# Shaping a minibinder against the RelE toxin

A tyrosine near the end of the target chain stands out in a site otherwise rich in arginines, prolines and leucines. The target is RelE from Actinomycetes, the mRNA-degrading toxin of the RelBE toxin-antitoxin system, and the binder is a helical protein of 91 residues.

Target sequence: MSYRVELAPRARREITRLPNRVVPAVVEFLDVIAENPFRVSKALHPPLDHLRSARRGAYRILFEVDDEEKVVVVARVDHRADVYRP

Starting binder: GFRRYRRVVARARRLFDANPNVTYEEVIDLLKEFERVAEELEREGGEEAEDEEEEIVSFILVIDYYFQQGGPDAVREYVREMIEELRRAAR

Folding the sequences together gives this model.
């Protein structure tokens, strides 16, 4: 049984800023995460150990898993070159 | 183990030890530098390199977390505490 994907406000904004050519690949990767979020990701270190990180090419998806509600809450959609804004 | 991880931690220490007024831009440049090291480990491949990459990625993301919360001063405090923990573990 797959998880439902929700986008936190920051992640939603980050996705809308992606180049149009990249959006389908990111969306497809979110589907992969939703099928088994624990298989394709690793937990971060404290204090971020409630978050998991999964990577596809130049993009990193940060998310939480609500296992009771079967929801993946996407917190960030980061592009390596642009994540650390001046 | 984890020679590249120890190097990025030492690099972060040197930045903050050398400069009492580290700028926003200097932290951004540090994080970009660390991302390049993570990319090198990804290209290298293998379980050991992947494990080391994950440590570096986690370090990057925690630095960025503190950076967003309290700028370079918050990062300084985190790096200081982390280095103290590593010194204790090495004894």
């Amino acid at each position: 049984m797959s998880y439902r994907v929700e986008l936190a406000p920051r992640a939603r904004r980050e996705i809308t800023r992606l180049p149009n050519r990249v959006v389908p690949a990111v969306v497809e990767f979110l589907d992969v995460i939703a099928e088994n979020p624990f298989r394709v990701s690793k937990a971060l270190h404290p204090p971020l150990d409630h978050l998991r990180s999964a990577r596809r090419g130049a993009y990193r998806i940060l998310f939480e898993v609500d296992d009771e509600e079967k929801v993946v809450v996407v917190a960030r959609v980061d592009h390596r070159a642009d994540v650390y804004r001046p | 183990g984890f020679r590249r991880y120890r190097r990025v931690v030492a690099r972060a220490r040197r930045l903050f030890d050398a400069n009492p007024n580290v700028t926003y831009e200097e932290v951004i440049d540090l994080l970009k530098e660390f991302e390049r090291v993570a990319e090198e480990l990804e290209r290298e491949g293998g379980e050991e390199a992947e494990d080391e990459e994950e440590e570096i990625v986690s370090f990057i993301l925690v630095i960025d977390y503190y950076f967003q919360q309290g700028g370079p001063d918050a990062v300084r405090e985190y790096v200081r505490e982390m280095i103290e923990e590593l010194r204790r573990a090495a004894r």

All structures and shifts in binding described here come from a computational model that evaluates predicted interfaces, and none is measured. Each mutant is built on the best design so far, called the template, and is compared with it. Changes are always in the binder, whose second and third helices face the target.

## 1. Glu35→Asn

Glu35, in helix 2, forms a salt bridge with the target's Arg60, packs against its Arg80 and Tyr84, and hydrogen-bonds to that tyrosine. What happens with a shorter, neutral side chain?

Result: The mutant is predicted to bind much more tightly and becomes the template. Asn35 keeps the Tyr84 packing and hydrogen-bonds to the target's Asp82 and the backbone of Ala81, Val83 and Tyr84, while the binder's Glu53 picks up Arg60. An amide both donates and accepts hydrogen bonds, which probably suits this loop's exposed backbone.

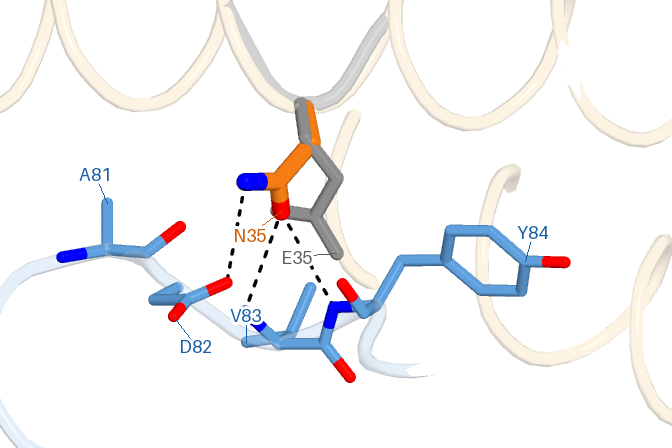
Glu35→Asn beside Ala81, Asp82, Val83 and Tyr84, with the old binder laid onto the new pose, the old side chain gray, the new one orange and target residues blue. In every panel, a dashed line is a polar contact in that particular model; a bond that most other predictions lack is treated as absent in the text.

## 2. Val57→Ile

Val57, in helix 3, rests against the target's Arg60 and Val83. How does an extra carbon fare here?

Result: Predicted binding is weaker, so valine stays. Ile57 touches the same partners, and the binder's Ile60 loses contact with Val83. The larger side chain may nudge its neighbor away without adding anything useful.

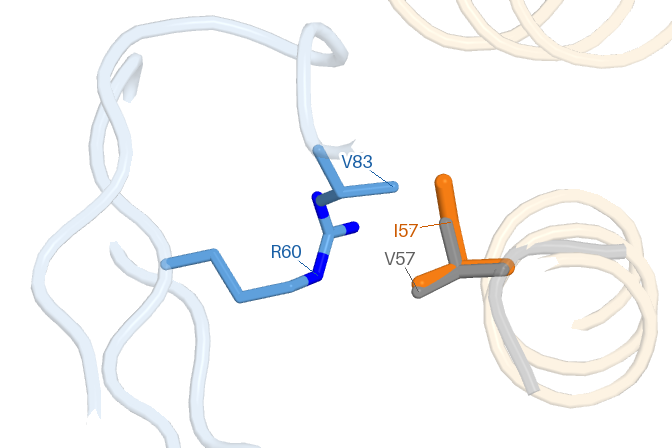
Val57→Ile with the target's Arg60 and Val83.

## 3. Glu53→Asp

Glu53, in helix 3, forms salt bridges with the target's Arg55 and Arg60. Does the length of this acid matter?

Result: The change is expected to reduce affinity sharply and is dropped. Asp53 keeps Arg60 but trades Arg55 for Arg80, and the binder's Asn35 loses its bonds to the backbone of the target's Ala81 and Val83. The shorter reach may shift the binder at the expense of that loop.

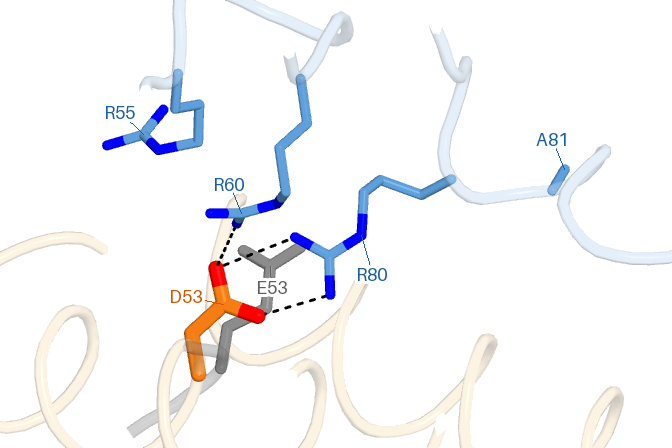
Glu53→Asp among the target's Arg55, Arg60, Arg80 and Ala81.

## 4. Glu42→Ala

The binder's Glu42, in helix 2, pairs with the target's Arg55, leans on Arg80 and hydrogen-bonds to the Ala81 backbone. What follows from trimming it to a methyl group?

Result: This is predicted to be beneficial, and Ala42 joins the template. Alanine only grazes Arg80, but the binder's Glu50 and Glu53 now form salt bridges with that arginine, with Glu53 releasing Arg55. Removing one acid from a crowded cluster may let the others pair more favorably.

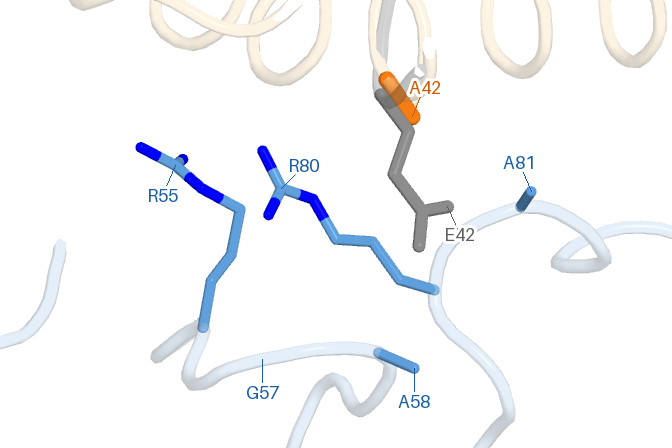
Glu42→Ala near the target's Arg55, Gly57, Ala58, Arg80 and Ala81.

## 5. Glu39→Lys

Glu39, in helix 2, packs against the target's Ala81. What does reversing its charge do?

Result: The mutant is predicted to bind far more weakly and is set aside. Lys39 makes only glancing contact with the target's Asp82, and the binder's Ser58 loses its hydrogen bond to the backbone of the target's His45. A positive charge is probably unwelcome so near Arg80.

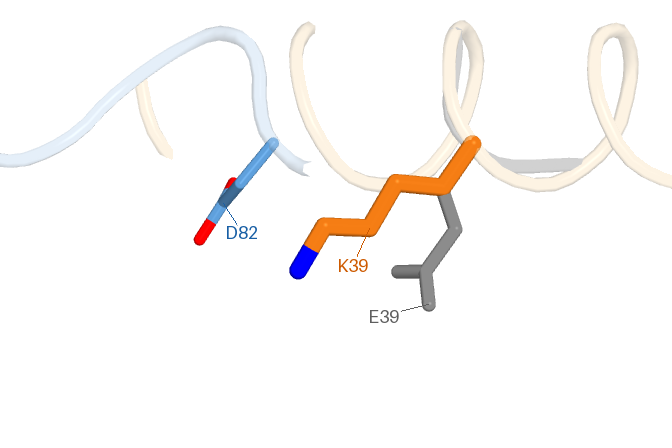
Glu39→Lys and the target's Asp82, with the old binder laid onto the new pose.

## 6. Val62→Thr

The binder's Val62, in helix 3, nestles against the target's His45, Pro47 and Leu48. Threonine has nearly the same shape, with a hydroxyl replacing a methyl. How does it compare?

Result: Predicted binding is much weaker, and the template keeps valine. The model finds no reliable placement for this mutant, so its contacts are unknown. A hydroxyl pressed against proline and leucine would plausibly shed water without gaining a partner.

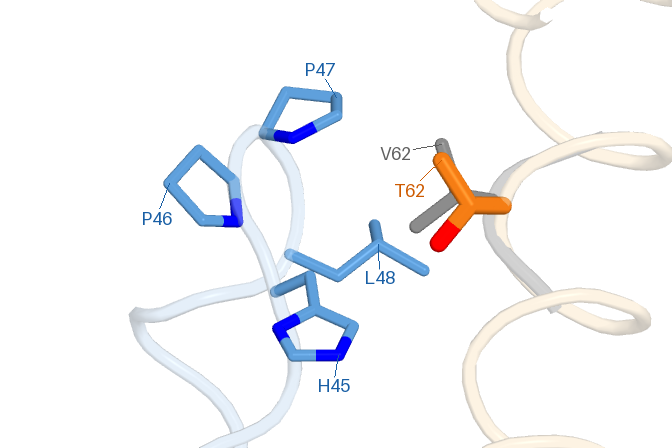
Val62→Thr by the target's His45, Pro46, Pro47 and Leu48.

## 7. Val62→Ser

The same valine, packed against the target's His45, Pro47 and Leu48, now gives way to a small, unbranched polar residue. What is the effect?

Result: Serine is also predicted to be strongly deleterious and is discarded. Again the binding geometry is uncertain. Since threonine preserves the shape and still fares badly, the two mutants together suggest that this patch calls for a nonpolar side chain.

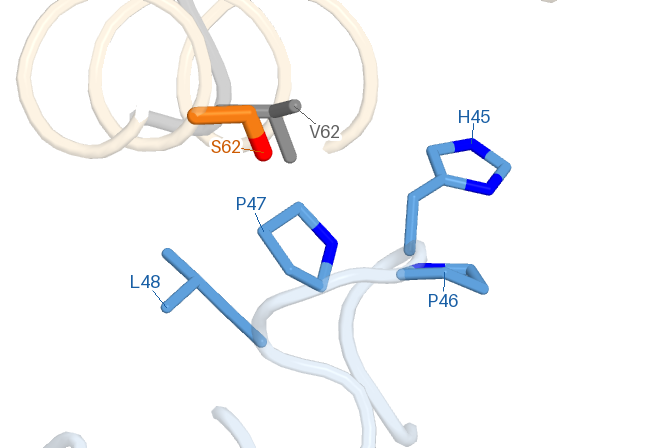
Val62→Ser by the target's His45, Pro46, Pro47 and Leu48.

## 8. Leu31→Ile

Leu31, in helix 2, lies against the target's Tyr84. Does moving the side chain's branch point make a difference?

Result: A large loss of affinity is expected, so leucine remains. Ile31 still touches Tyr84, but the binder's Lys32 no longer does, and its Glu53 disengages from the target's Arg80. Branching next to the backbone may disturb the helix's fit, though the contacts hardly explain so large an effect.

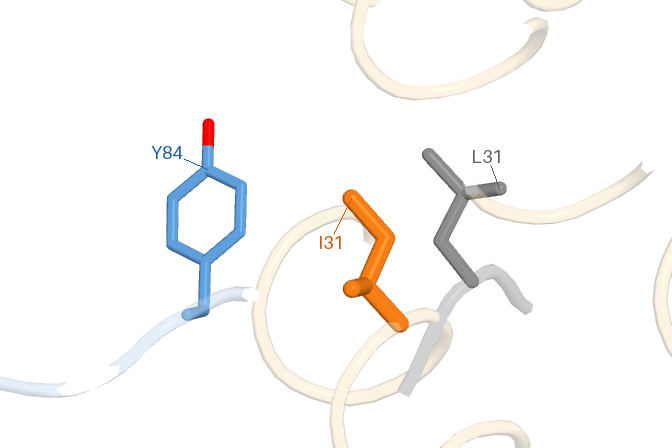
Leu31→Ile next to the target's Tyr84.

## 9. Leu31→Lys

Leu31 offers the target's Tyr84 a purely nonpolar surface. How does a long chain with a charged tip perform?

Result: Binding is predicted to be far weaker, and the template stands. Lys31 packs on Tyr84 and hydrogen-bonds to its backbone, while the binder's Asn35 loses its bonds to the backbone of Val83 and Tyr84. Lysine may compete with Asn35 for the loop. Both replacements keep touching the tyrosine, so that contact alone seems insufficient.

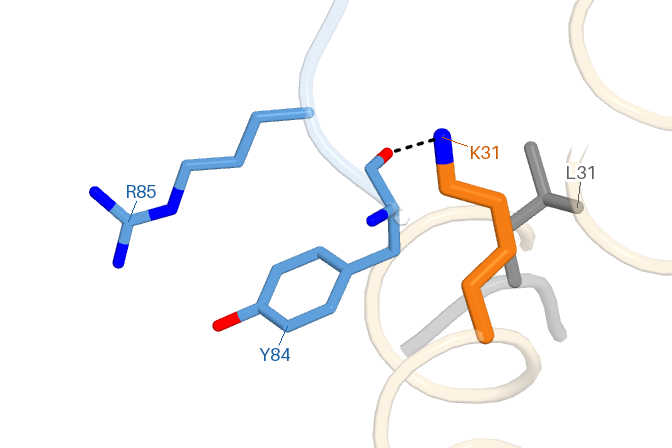
Leu31→Lys with the target's Tyr84 and Arg85.

## 10. Leu61→Glu

Leu61, in helix 3, packs against the target's Leu44, Leu62 and Val83, with arginines close by. What does an acid do in this setting?

Result: It is expected to reduce affinity greatly and is not kept. Glu61 forms salt bridges with the target's Arg60 and Arg76, but sits near the like-charged Asp78 and loses Val83. The binder's Asn35 also gives up bonds to the loop backbone. The new pairs probably cannot repay the cost of placing a charge among leucines.

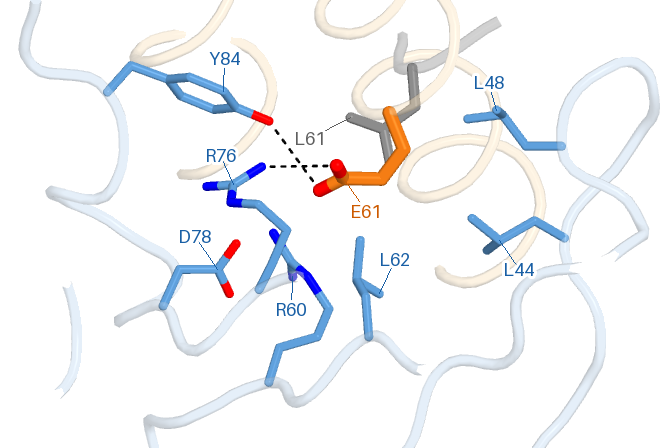
Leu61→Glu among the target's Leu44, Leu48, Arg60, Leu62, Arg76, Asp78 and Tyr84.

## 11. Asp64→Gln

Asp64, in helix 3, packs against the target's Tyr84. What comes of a longer, uncharged side chain?

Result: Predicted binding is stronger, and Gln64 enters the template. It retains the packing and hydrogen-bonds to the target's Arg76 and the backbone of Val83 and Tyr84. The binder's Asn35 releases those backbone sites and bonds to the Arg80 backbone, while its Ile28 replaces Leu31 against Tyr84. Glutamine's reach likely lets the two amides share the loop between them.

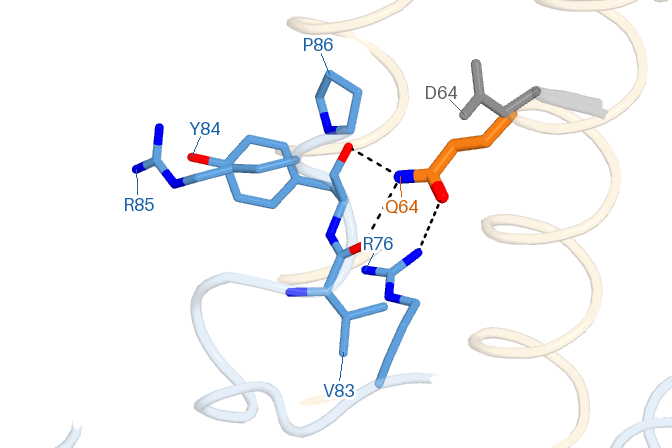
Asp64→Gln with the target's Arg76, Val83, Tyr84, Arg85 and Pro86.

## 12. Ile28→Val

Ile28, in helix 2, now touches the target's Tyr84. How does the interface respond to one carbon fewer?

Result: The mutant is predicted to bind much more weakly, so isoleucine is retained. Val28 has no stable contact with the target, apparently being too short to reach the tyrosine.

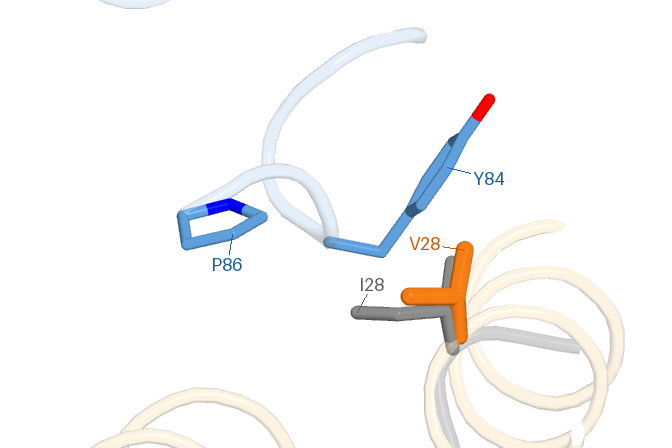
Ile28→Val near the target's Tyr84 and Pro86.

## 13. Tyr66→Met

Tyr66, in helix 3, lies against the target's Pro47. What happens when a flexible nonpolar chain replaces the ring?

Result: The change is predicted to be highly deleterious and is abandoned. Met66 still touches Pro47, but the binder's Val62 loses that proline and gains contact with the target's His45. Aromatic faces stack well on proline, and the ring may also steady the neighboring packing.

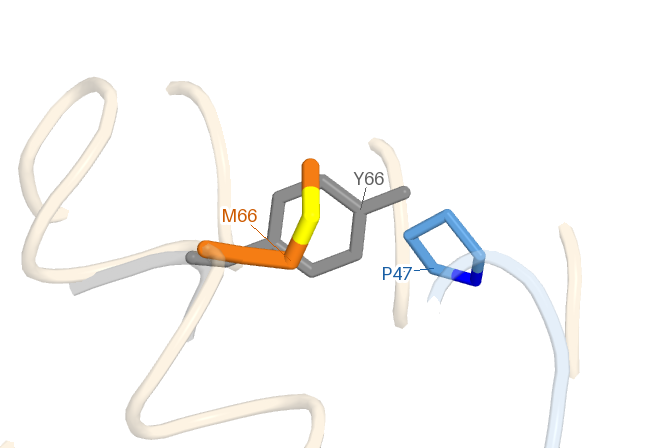
Tyr66→Met beside the target's Pro47.

## 14. Leu61→Tyr

Leu61 still occupies the patch formed by the target's Leu44, Leu62 and Val83. How does a large aromatic residue fare?

Result: Predicted affinity falls steeply, leaving leucine in place. Tyr61 keeps both leucines, touches the target's Arg60 and hydrogen-bonds to Asp78, but loses Val83. The binder's Asn35 and Glu39 also part from the target's Ala81. Like glutamate, tyrosine adds polar contacts while disturbing the loop, suggesting that a compact hydrophobe fits best.

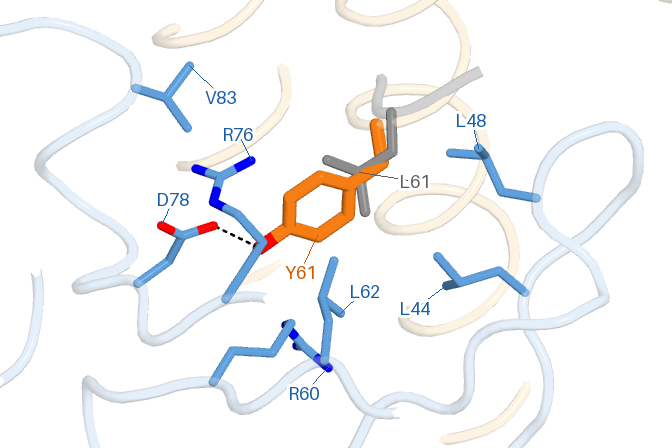
Leu61→Tyr among the target's Leu44, Leu48, Arg60, Leu62, Arg76, Asp78 and Val83.

## 15. Glu39→Lys

In the current template, Glu39 forms a salt bridge with the target's Arg80 as well as packing on Ala81. What does charge reversal do in this context?

Result: Once more, much weaker binding is predicted, and lysine is rejected. Lys39 keeps Ala81 but loses the salt bridge, and the binder's Asn35 lets go of the Arg80 backbone. Repulsion from that arginine would account for both lysine mutants.

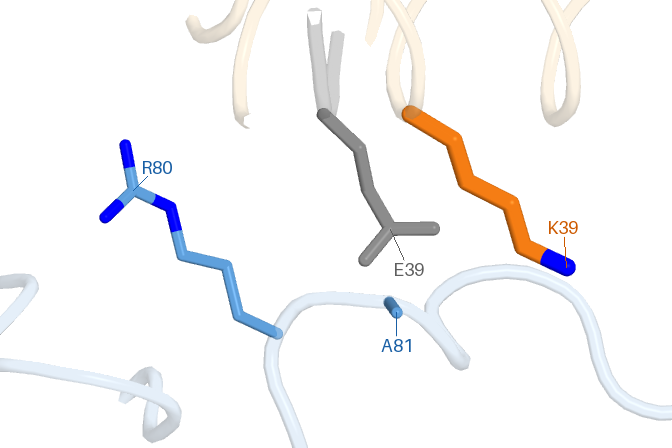
Glu39→Lys with the target's Arg80 and Ala81.

## 16. Glu39→Met + Glu54→Asp

Glu39 contacts the target's Arg80 and Ala81. Glu54, in helix 3, packs on the target's Lys42, hydrogen-bonds to Ser53 and pairs with Arg60. What is the joint effect of making one nonpolar and the other shorter?

Result: The pair is expected to enhance affinity, and both changes enter the template. Met39 packs against Arg80 and Ala81 without lysine's positive charge. Asp54 forms salt bridges with the target's Lys42, Arg55 and Arg60, and the binder's Tyr24 reaches the target's Pro86. Either change could be responsible, since neither is tested alone.

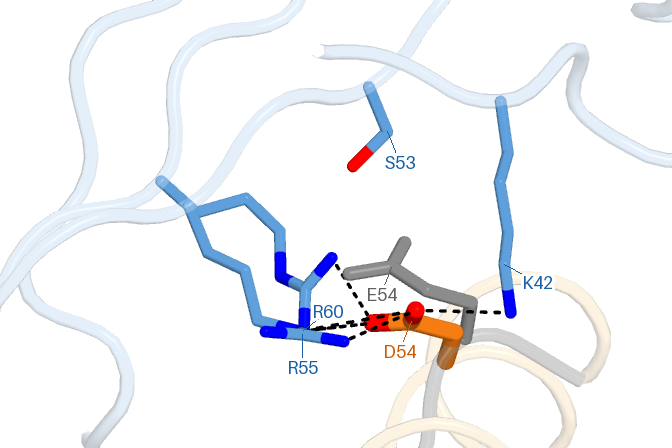
Glu54→Asp with the target's Lys42, Ser53, Arg55 and Arg60.

## 17. Asp54→Ala

Asp54 packs against the target's Lys42 and Arg55 and pairs with both, as well as with Arg60. What does removing this carboxylate do?

Result: The mutant is predicted to bind far more weakly, so aspartate stays. No dependable pose emerges from which to read contacts. Glutamate and aspartate both serve here, so the negative charge probably helps anchor the binder to this basic cluster.

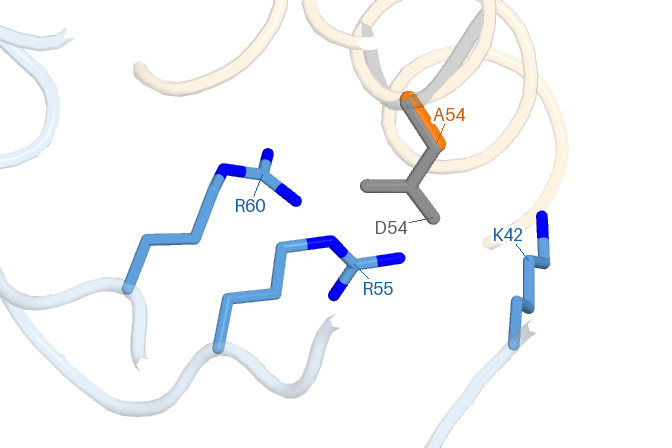
Asp54→Ala with the target's Lys42, Arg55 and Arg60, the mutant laid onto the template's pose.

## The best design

The best design is mutant 16, carrying Glu35→Asn + Glu39→Met + Glu42→Ala + Glu54→Asp + Asp64→Gln. It is predicted to bind much more tightly than the starting binder, with a confidently modelled interface.

Final binder: GFRRYRRVVARARRLFDANPNVTYEEVIDLLKEFNRVAMELAREGGEEAEDEEDEIVSFILVIQYYFQQGGPDAVREYVREMIEELRRAAR

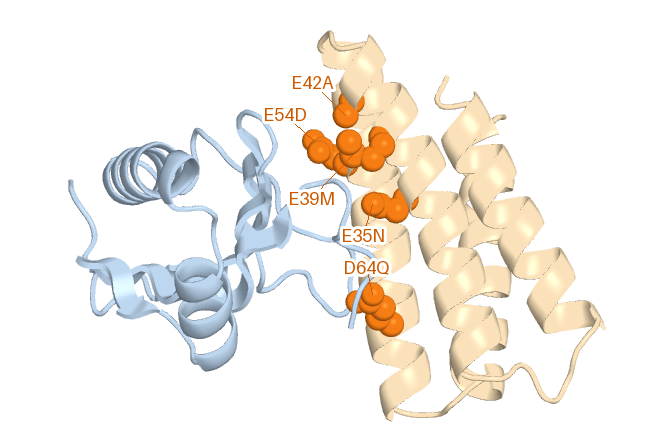
The whole final complex, with the target pale blue, the binder pale orange and side chains that differ from the start as orange spheres.

## What this target wants

Along the target's terminal loop, from Arg80 to Pro86, the predictions favor amides at binder positions 35 and 64 that hydrogen-bond to the backbone. They also favor isoleucine over valine at 28, to reach Tyr84, and leucine at 31. Position 39 accommodates glutamate or methionine, but not lysine.

Facing the target's Lys42, Arg55, Arg60 and Arg80, they favor well-placed acids: glutamate at binder position 53 and a carboxylate at 54, supported by Glu50. More acid is not always preferred, as alanine outperforms glutamate at binder position 42.

Against the target's nonpolar surfaces, including Leu44, Pro47, Leu48, Leu62 and Val83, they favor the binder's Val57, Leu61, Val62 and Tyr66. The changes to avoid are extra bulk at 57 or 61, charge at 61, a hydroxyl at 62 and loss of the ring at 66.